# Mutating a nanobody against an archaeal PaREP1/PaREP8 protein

The target, an archaeal PaREP1/PaREP8 family protein from Thermoproteaceae, or possibly one domain of it: MDIKYSREELALFASGYGVVTAIRQLAKTMASPAKCGVYISAVDMYRIAERLGIAAMPRNDRQWFFEEVMKTAFDAEKLPQLLAELRQLVKSRLEELSALTRQYPRSGRFLEWSLNRGQELLRRIDDVERAYMRFLSYKAKL

The starting nanobody, numbered sequentially along its chain: QVQLVESGGGLVQAEGSLRLSCLVSGDVSYIFNMGWYRQAPGKQREFVARIITRSDIKYADSVRGRFTISKDNSKKTLYLQMGSLQPEDTAVYYCRLLYEGSYWGQGTQVTVSS

Structure prediction before any mutation:
Amino acid sequence: MDIKYSREELALFASGYGVVTAIRQLAKTMASPAKCGVYISAVDMYRIAERLGIAAMPRNDRQWFFEEVMKTAFDAEKLPQLLAELRQLVKSRLEELSALTRQYPRSGRFLEWSLNRGQELLRRIDDVERAYMRFLSYKAKL
Amino acid sequence: QVQLVESGGGLVQAEGSLRLSCLVSGDVSYIFNMGWYRQAPGKQREFVARIITRSDIKYADSVRGRFTISKDNSKKTLYLQMGSLQPEDTAVYYCRLLYEGSYWGQGTQVTVSS
Repeated sequence: MDIKYSREELALFASGYGVVTAIRQLAKTMASPAKCGVYISAVDMYRIAERLGIAAMPRNDRQWFFEEVMKTAFDAEKLPQLLAELRQLVKSRLEELSALTRQYPRSGRFLEWSLNRGQELLRRIDDVERAYMRFLSYKAKL
Repeated sequence: QVQLVESGGGLVQAEGSLRLSCLVSGDVSYIFNMGWYRQAPGKQREFVARIITRSDIKYADSVRGRFTISKDNSKKTLYLQMGSLQPEDTAVYYCRLLYEGSYWGQGTQVTVSS
């Protein structure tokens, strides 16, 4: 591969702050019912954190809490496991929503909007994973 | 804007201990990829220790076993616990935050007398 990055870009990739930025965007999307299409509660995230042994207490708003859990997981080197849990939860909620679309066809346009937003949430999870893989790739080169 | 402020330096006898602190202020909500460097008079700044995640730590050979780097994200503070200090450890100690480039503190003087 012949792609060359500047020293500043390599420093950013290796710093971990690219991952933090992606986490913030994901947390913002998850906390917005109008943007998400599925609902992820603070309890949902707390249970994921608890299963992974991540110490985080729900306080402040949901966006802050989602961001804190994910940043703590990143620092604990448990972010891949957290993202896998979160992806499964989102997929389960999308499957439930898809079943409702078939059962109630008259609500199809609103349900389609919700499904599209939920698929965007999955893309945001992918964004965090890509940022994490880039971080892993470049941290050793500094 | 990010600022780094070191503290905890001073005069100590050989074989003594000191704990340096580096407080990170500004628009950084979580600290990653930080380190300590030192510069003795007339010499180039040299690497001492680095921490990226809480368990991804590296030390210079000259301090391994004597110094311990750690961080406390709740306080946005980086630490360097220095033990078994020798006169050769005398230097100005700087903390560094790696972001898109390097942010440096102003330094704290450590002087080890025999």

All structures and binding changes described here were computed, not observed in an experiment.

## CDR1 and CDR2 at the target's Tyr17 and Asp75

The first design put proline in place of the binder's Phe32, a CDR1 residue that lay against the target's Tyr17 and Phe74 and made a backbone hydrogen bond to that tyrosine. The predicted effect, judged against the starting nanobody, was a reduction in binding. No reliable bound structure emerged. Proline lacks an amide hydrogen and restricts the backbone, which may have disturbed the loop.

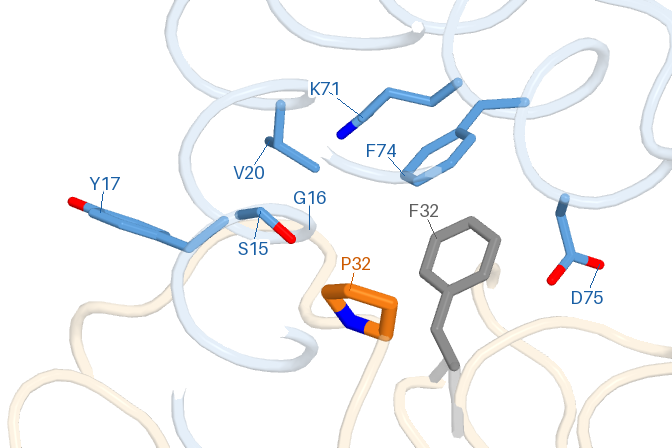
Proline in place of Phe32 near the target's Tyr17 and Phe74, with the old side chain gray, the new one orange and target residues blue. In every panel, a dashed line is a polar contact in that particular model; the description keeps to bonds found in a majority of the models.

Consider next histidine in place of Arg54, a CDR2 residue that touched the target's Asp75 and Ala76 and formed a salt bridge with the aspartate. It hurt predicted binding, and the binder could not be placed with confidence. Shorter and mostly uncharged, histidine probably could not sustain the bridge.

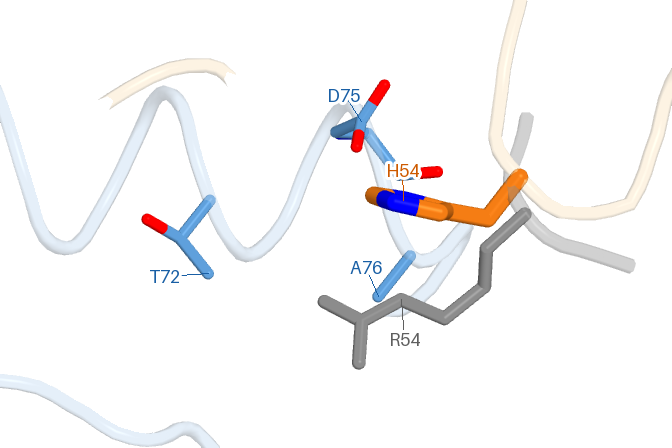
Histidine in place of Arg54, with the target's Thr72, Asp75 and Ala76.

Another design combined aspartate in place of Val28, phenylalanine in place of Ile31 and tyrosine in place of Thr53. Val28 had no lasting contact, Ile31 grazed the target's Tyr17, and Thr53 touched its Asp75 and hydrogen-bonded to its Glu77. The modelled hold loosened greatly, leaving no dependable complex. Crowding at position 53 was one possible cause.

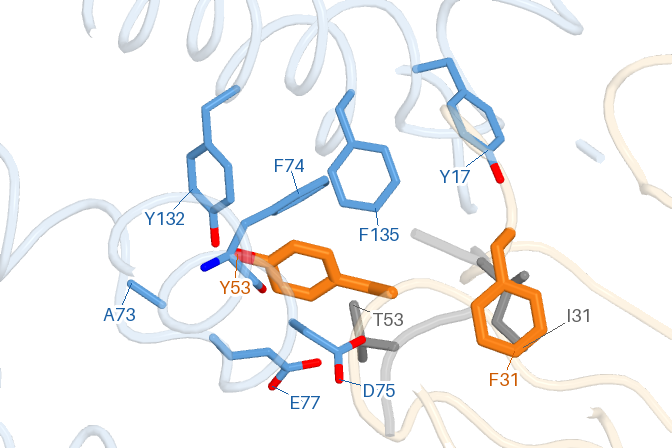
Tyrosine in place of Thr53 and phenylalanine in place of Ile31, laid onto the earlier pose near the target's Tyr17, Asp75 and Glu77.

Glutamate in place of Ile31 came with phenylalanine in place of Ile52, which rested on the target's Phe135, and valine in place of Tyr99, which rested on its Tyr17. Placed in the current lead, these mutations shifted predicted binding very unfavorably. The binding geometry became uncertain, perhaps because both nonpolar contacts were reshaped at once.

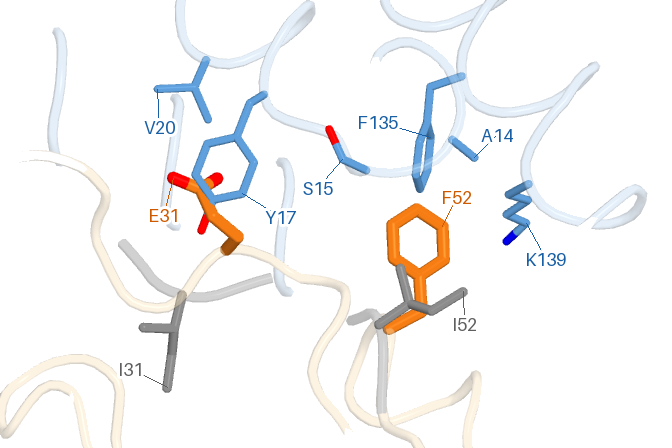
Phenylalanine in place of Ile52 and glutamate in place of Ile31, laid onto the earlier pose near the target's Tyr17 and Phe135.

Glycine in place of Ser55 removed a CDR2 side chain that only brushed the target's Glu77. Predicted affinity stayed about level, and the lead was unchanged. Gly55 skimmed the target's Glu77 and Lys139, while the binder's Thr53 and Asp56 lost their hydrogen bond and salt bridge, respectively, to those residues. Gains elsewhere may have compensated: the binder's Ile52 met target Phe13, its Lys58 paired with target Glu9, and its Leu98 made a backbone hydrogen bond to target Tyr17.

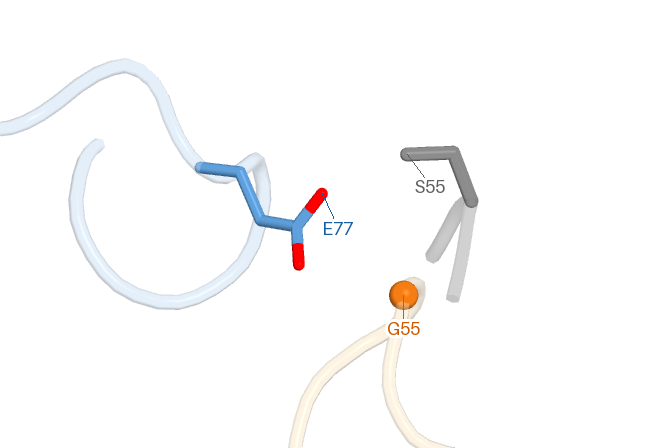
Glycine in place of Ser55, beside the target's Glu77.

Glutamine in place of Ile31, isoleucine in place of Phe32 and threonine in place of Ile52 altered the residues facing the target's Tyr17, Phe74 and Phe135. They yielded a binder expected to grip far less firmly than the current lead. With no trustworthy structure, the loss could not be assigned to any one mutation.

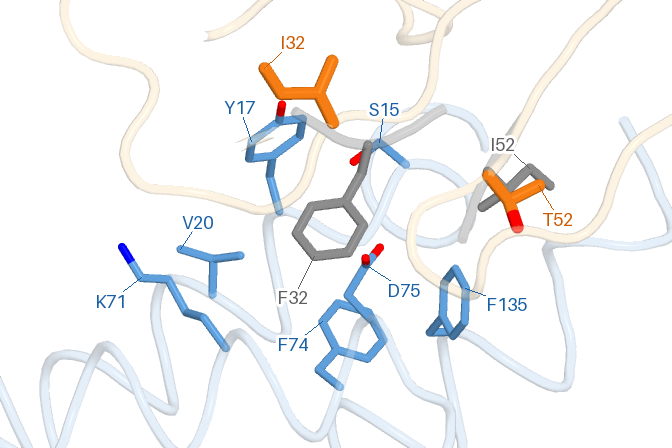
Isoleucine in place of Phe32 and threonine in place of Ile52, laid onto the earlier pose near the target's Tyr17, Phe74 and Phe135.

The next design had lysine in place of Tyr30, valine in place of Ile52 and glycine in place of Glu100. Tyr30 had leaned on the target's Lys71 and made a backbone hydrogen bond to its Tyr17, Ile52 had touched its Phe135, and Glu100 had no stable partner. The computed effect was a large reduction in binding, without a convincing complex. Repulsion between the new lysine and the target's Lys71 may have contributed.

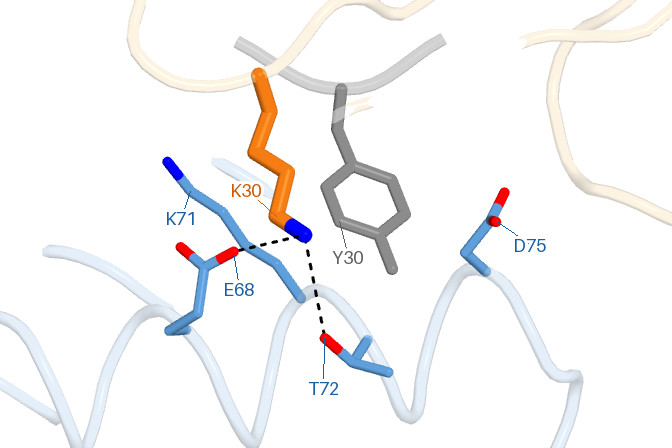
Lysine in place of Tyr30, with the target's Glu68, Lys71, Thr72 and Asp75.

Now take leucine in place of Ile31, alanine in place of Arg54 and asparagine in place of Asp56. Ile31 and Arg54 faced the target's Tyr17 and Asp75, while Asp56 bridged to its Lys139 but sat near its similarly charged Glu77. The combination badly hurt predicted binding and left the binder's position unresolved. Removing both CDR2 salt bridges plausibly outweighed any relief of repulsion.

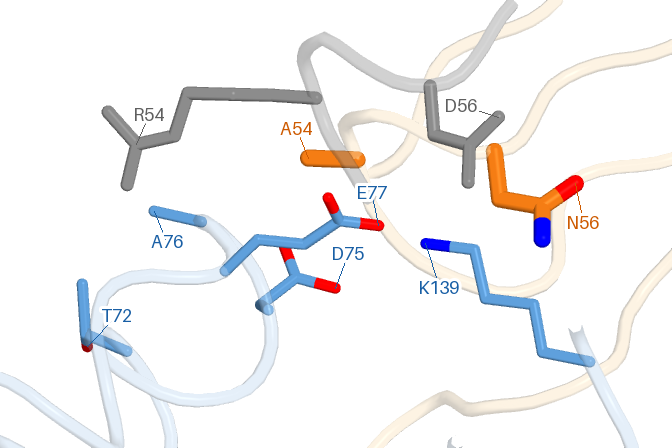
Alanine in place of Arg54 and asparagine in place of Asp56, near the target's Asp75, Glu77 and Lys139.

Histidine in place of Phe32, asparagine in place of Thr53 and leucine in place of Asp56 changed the binder's contacts with the target's Tyr17, Phe74, Asp75, Glu77 and Lys139. The predicted hold loosened sharply, and no credible arrangement was found. Leucine could not form the salt bridge, though its share of the loss was unknown.

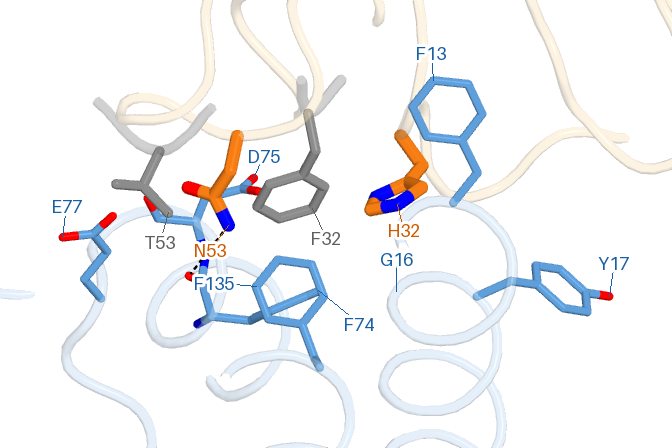
Histidine in place of Phe32 and asparagine in place of Thr53, near the target's Tyr17, Phe74 and Glu77.

## The target's Arg24 and Tyr17

A further design carried glutamate in place of Ser29, isoleucine in place of Phe32 and glutamine in place of Glu100. Ser29 had only skirted the target's Arg24 and Lys71, Phe32 had engaged its Tyr17 and Phe74, and Glu100 had lacked a steady contact. Together they shifted predicted binding favorably, and this design became the current lead.

Glu29 formed a salt bridge with the target's Arg24, despite lying near its Glu67. Ile32 nestled against the target's Gly16 and Phe74, while Gln100 lay on its Tyr17 and hydrogen-bonded to it, apparently taking over from Phe32. The binder's Ile52 also reached target Lys139, and its Thr53 reached target Phe74 and Phe135. Isoleucine at 32 had also appeared in a much poorer combination, so the accompanying mutations mattered.

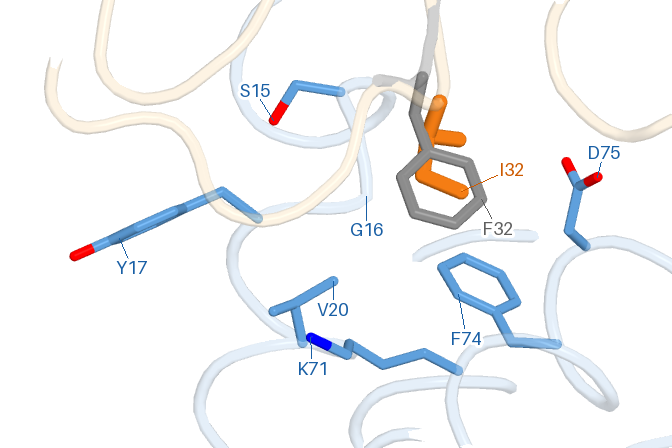
Isoleucine in place of Phe32, near the target's Gly16, Tyr17 and Phe74.

Glycine in place of Glu29 then removed the side chain paired with the target's Arg24. The result was a predicted loss of affinity, so glutamate stayed. Gly29 made only glancing contact with the target's Arg24 and Lys71, and the binder's Thr53 left target Phe74. The salt bridge seemed worth the nearby repulsion, although glycine's flexibility could also have cost something.

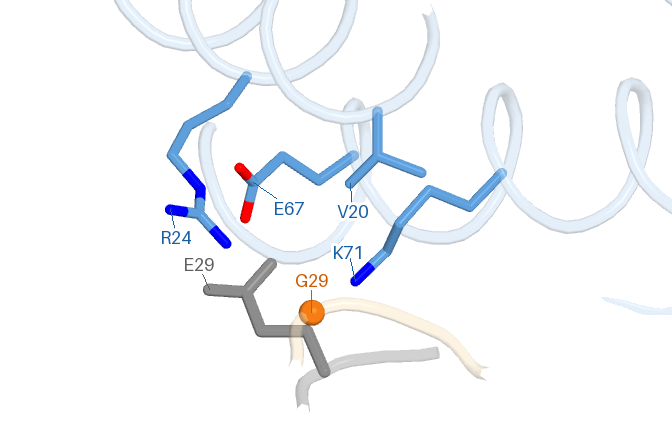
Glycine in place of Glu29, with the target's Val20, Arg24, Glu67 and Lys71.

## CDR3 and the target's N-terminal helix

Valine in place of Thr53 was joined by isoleucine in place of Leu98 and phenylalanine in place of Tyr99. Thr53 had hydrogen-bonded to the target's Glu77, Leu98 had covered its Ala11 and Ser15, and Tyr99 had touched its Tyr17 and made a backbone hydrogen bond to its Ser15. This binder was predicted to grip less firmly than the current lead.

Val53 kept the target's Phe74, Asp75 and Phe135 but, lacking a hydroxyl, lost its Glu77. Phe99 stayed on target Tyr17 without the bond to Ser15. Ile98 moved to the target's Tyr5 and Phe13, with a backbone hydrogen bond to its Tyr17. The binder's Tyr30 and Asn33 lost contact with target Asp75 and Ser15, respectively, suggesting a wider rearrangement.

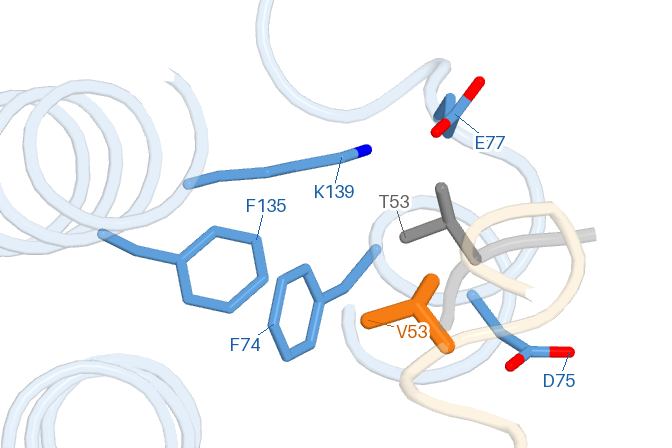
Valine in place of Thr53, near the target's Phe74, Asp75, Glu77 and Phe135.

Phenylalanine in place of Tyr99 returned alongside glutamate in place of Arg54 and leucine in place of Gly101. Tyr99 had engaged the target's Ser15 and Tyr17, Arg54 had touched its Ala76 and shared a backbone hydrogen bond with its Asp75, and Gly101 had grazed its Leu12. The predicted effect was a steep reduction in binding, with no well-defined complex. A negative charge beside the target's Asp75 was a plausible contributor.

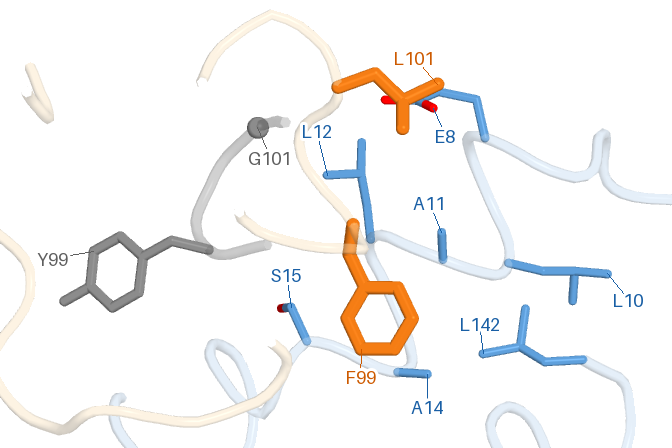
Phenylalanine in place of Tyr99 and leucine in place of Gly101, laid onto the earlier pose near the target's Leu12 and Ser15.

Consider histidine in place of Leu98, the residue covering the target's Ala11 and Ser15. It helped predicted binding and was carried forward in a new lead. His98 kept both contacts, while the binder's Asn33 gained a hydrogen bond to the backbone of target Ala11 and its Thr53 left target Phe74. A flat, polar ring may have suited these small residues, but its own contacts did not explain the gain.

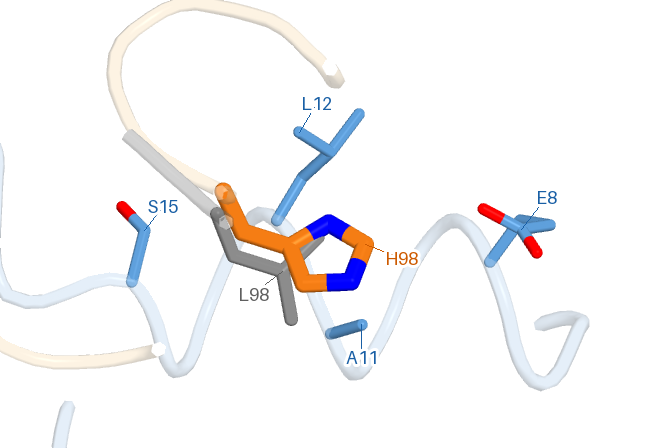
Histidine in place of Leu98, with the target's Glu8, Ala11, Leu12 and Ser15.

Asparagine in place of Tyr99 removed the ring lying against the target's Tyr17, at the position that made a backbone hydrogen bond to its Ser15. The modelled hold loosened. Asn99 scarcely reached the tyrosine and lost the bond. The binder's Ile32 and Thr53 also left target Asp75, and its Glu29 drew away from target Glu67. Tyr99 probably helped seat the whole binder.

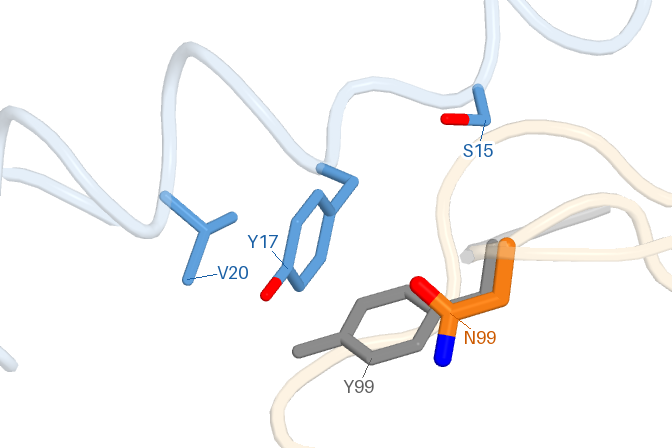
Asparagine in place of Tyr99, with the target's Ser15, Tyr17 and Val20.

Tyrosine in place of Arg96, alanine in place of Gln100 and aspartate in place of Gly101 changed residues that, respectively, formed a salt bridge with the target's Glu8, hydrogen-bonded to its Tyr17 and brushed its Leu12. In the current lead, they shifted predicted binding strongly for the worse. No secure placement remained, perhaps because neither polar interaction could survive.

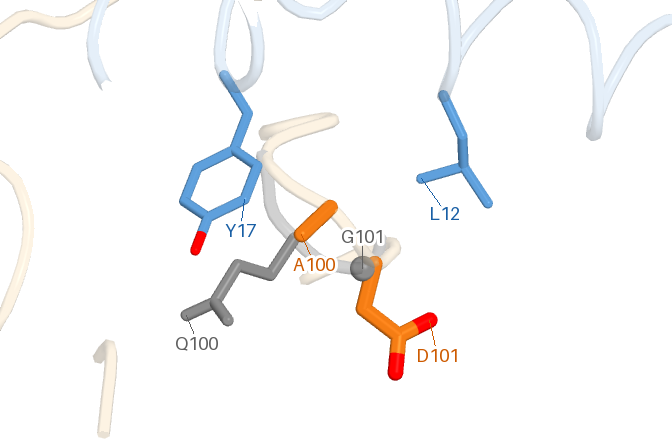
Alanine in place of Gln100 and aspartate in place of Gly101, laid onto the earlier pose near the target's Leu12 and Tyr17.

Arginine in place of Tyr30 came with lysine in place of Asn33 and histidine in place of Thr53. Tyr30 had touched the target's Lys71 and Asp75, Asn33 had hydrogen-bonded to the backbone of its Ala11 and Ala14, and Thr53 had bonded to its Glu77. A large affinity loss was predicted, and the complex was uncertain. Longer side chains at 33 and 53 may not have fitted these close contacts.

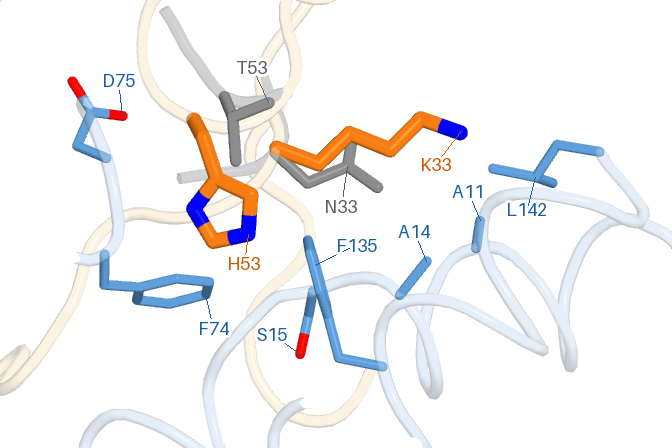
Histidine in place of Thr53 and lysine in place of Asn33, laid onto the earlier pose near the target's Ala11, Ala14, Asp75 and Phe135.

## What the target favored

The best design carried Glu29, Ile32, His98 and Gln100, had a confidently modelled interface, and was predicted to bind far better than the starting nanobody.

Its sequence: QVQLVESGGGLVQAEGSLRLSCLVSGDVEYIINMGWYRQAPGKQREFVARIITRSDIKYADSVRGRFTISKDNSKKTLYLQMGSLQPEDTAVYYCRLHYQGSYWGQGTQVTVSS

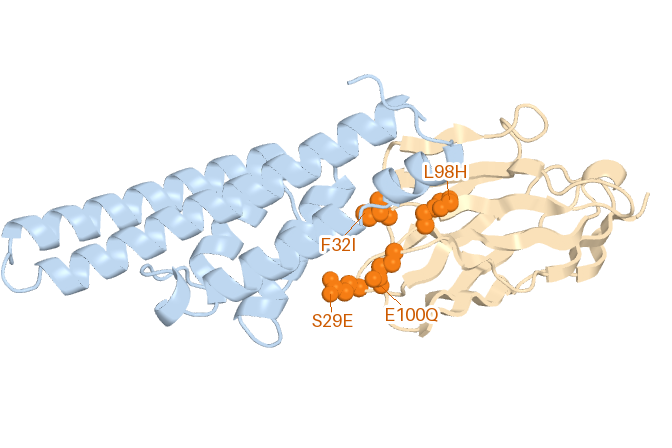
The final complex, with the target pale blue, the binder pale orange and the side chains that differ from the start as orange spheres.

The predictions favored complementary charges: the binder's Glu29 against target Arg24, its Arg54 and framework Lys71 against target Asp75, its Asp56 against target Lys139, and its Arg96 against target Glu8. Of these, only positions 29 and 54 were mutated alone.

They also favored nonpolar side chains at binder positions 32 and 52, against the target's Phe74 and Phe135, and the binder's Tyr30 along target Lys71. The target's Tyr17 was best served by tyrosine at 99 with glutamine at 100, and its Ala11 and Ser15 by histidine at 98. Compact hydrogen-bonding residues, the binder's Asn33 and Thr53, suited the target's helix backbone and Glu77, respectively.

Taken singly, glycine at 29, proline at 32, histidine at 54 and asparagine at 99 were disfavored. On the weaker evidence of combined mutations, the predictions also argued against enlarging residues 33 or 53, replacing Ile52, or removing the charges at 56 and 96.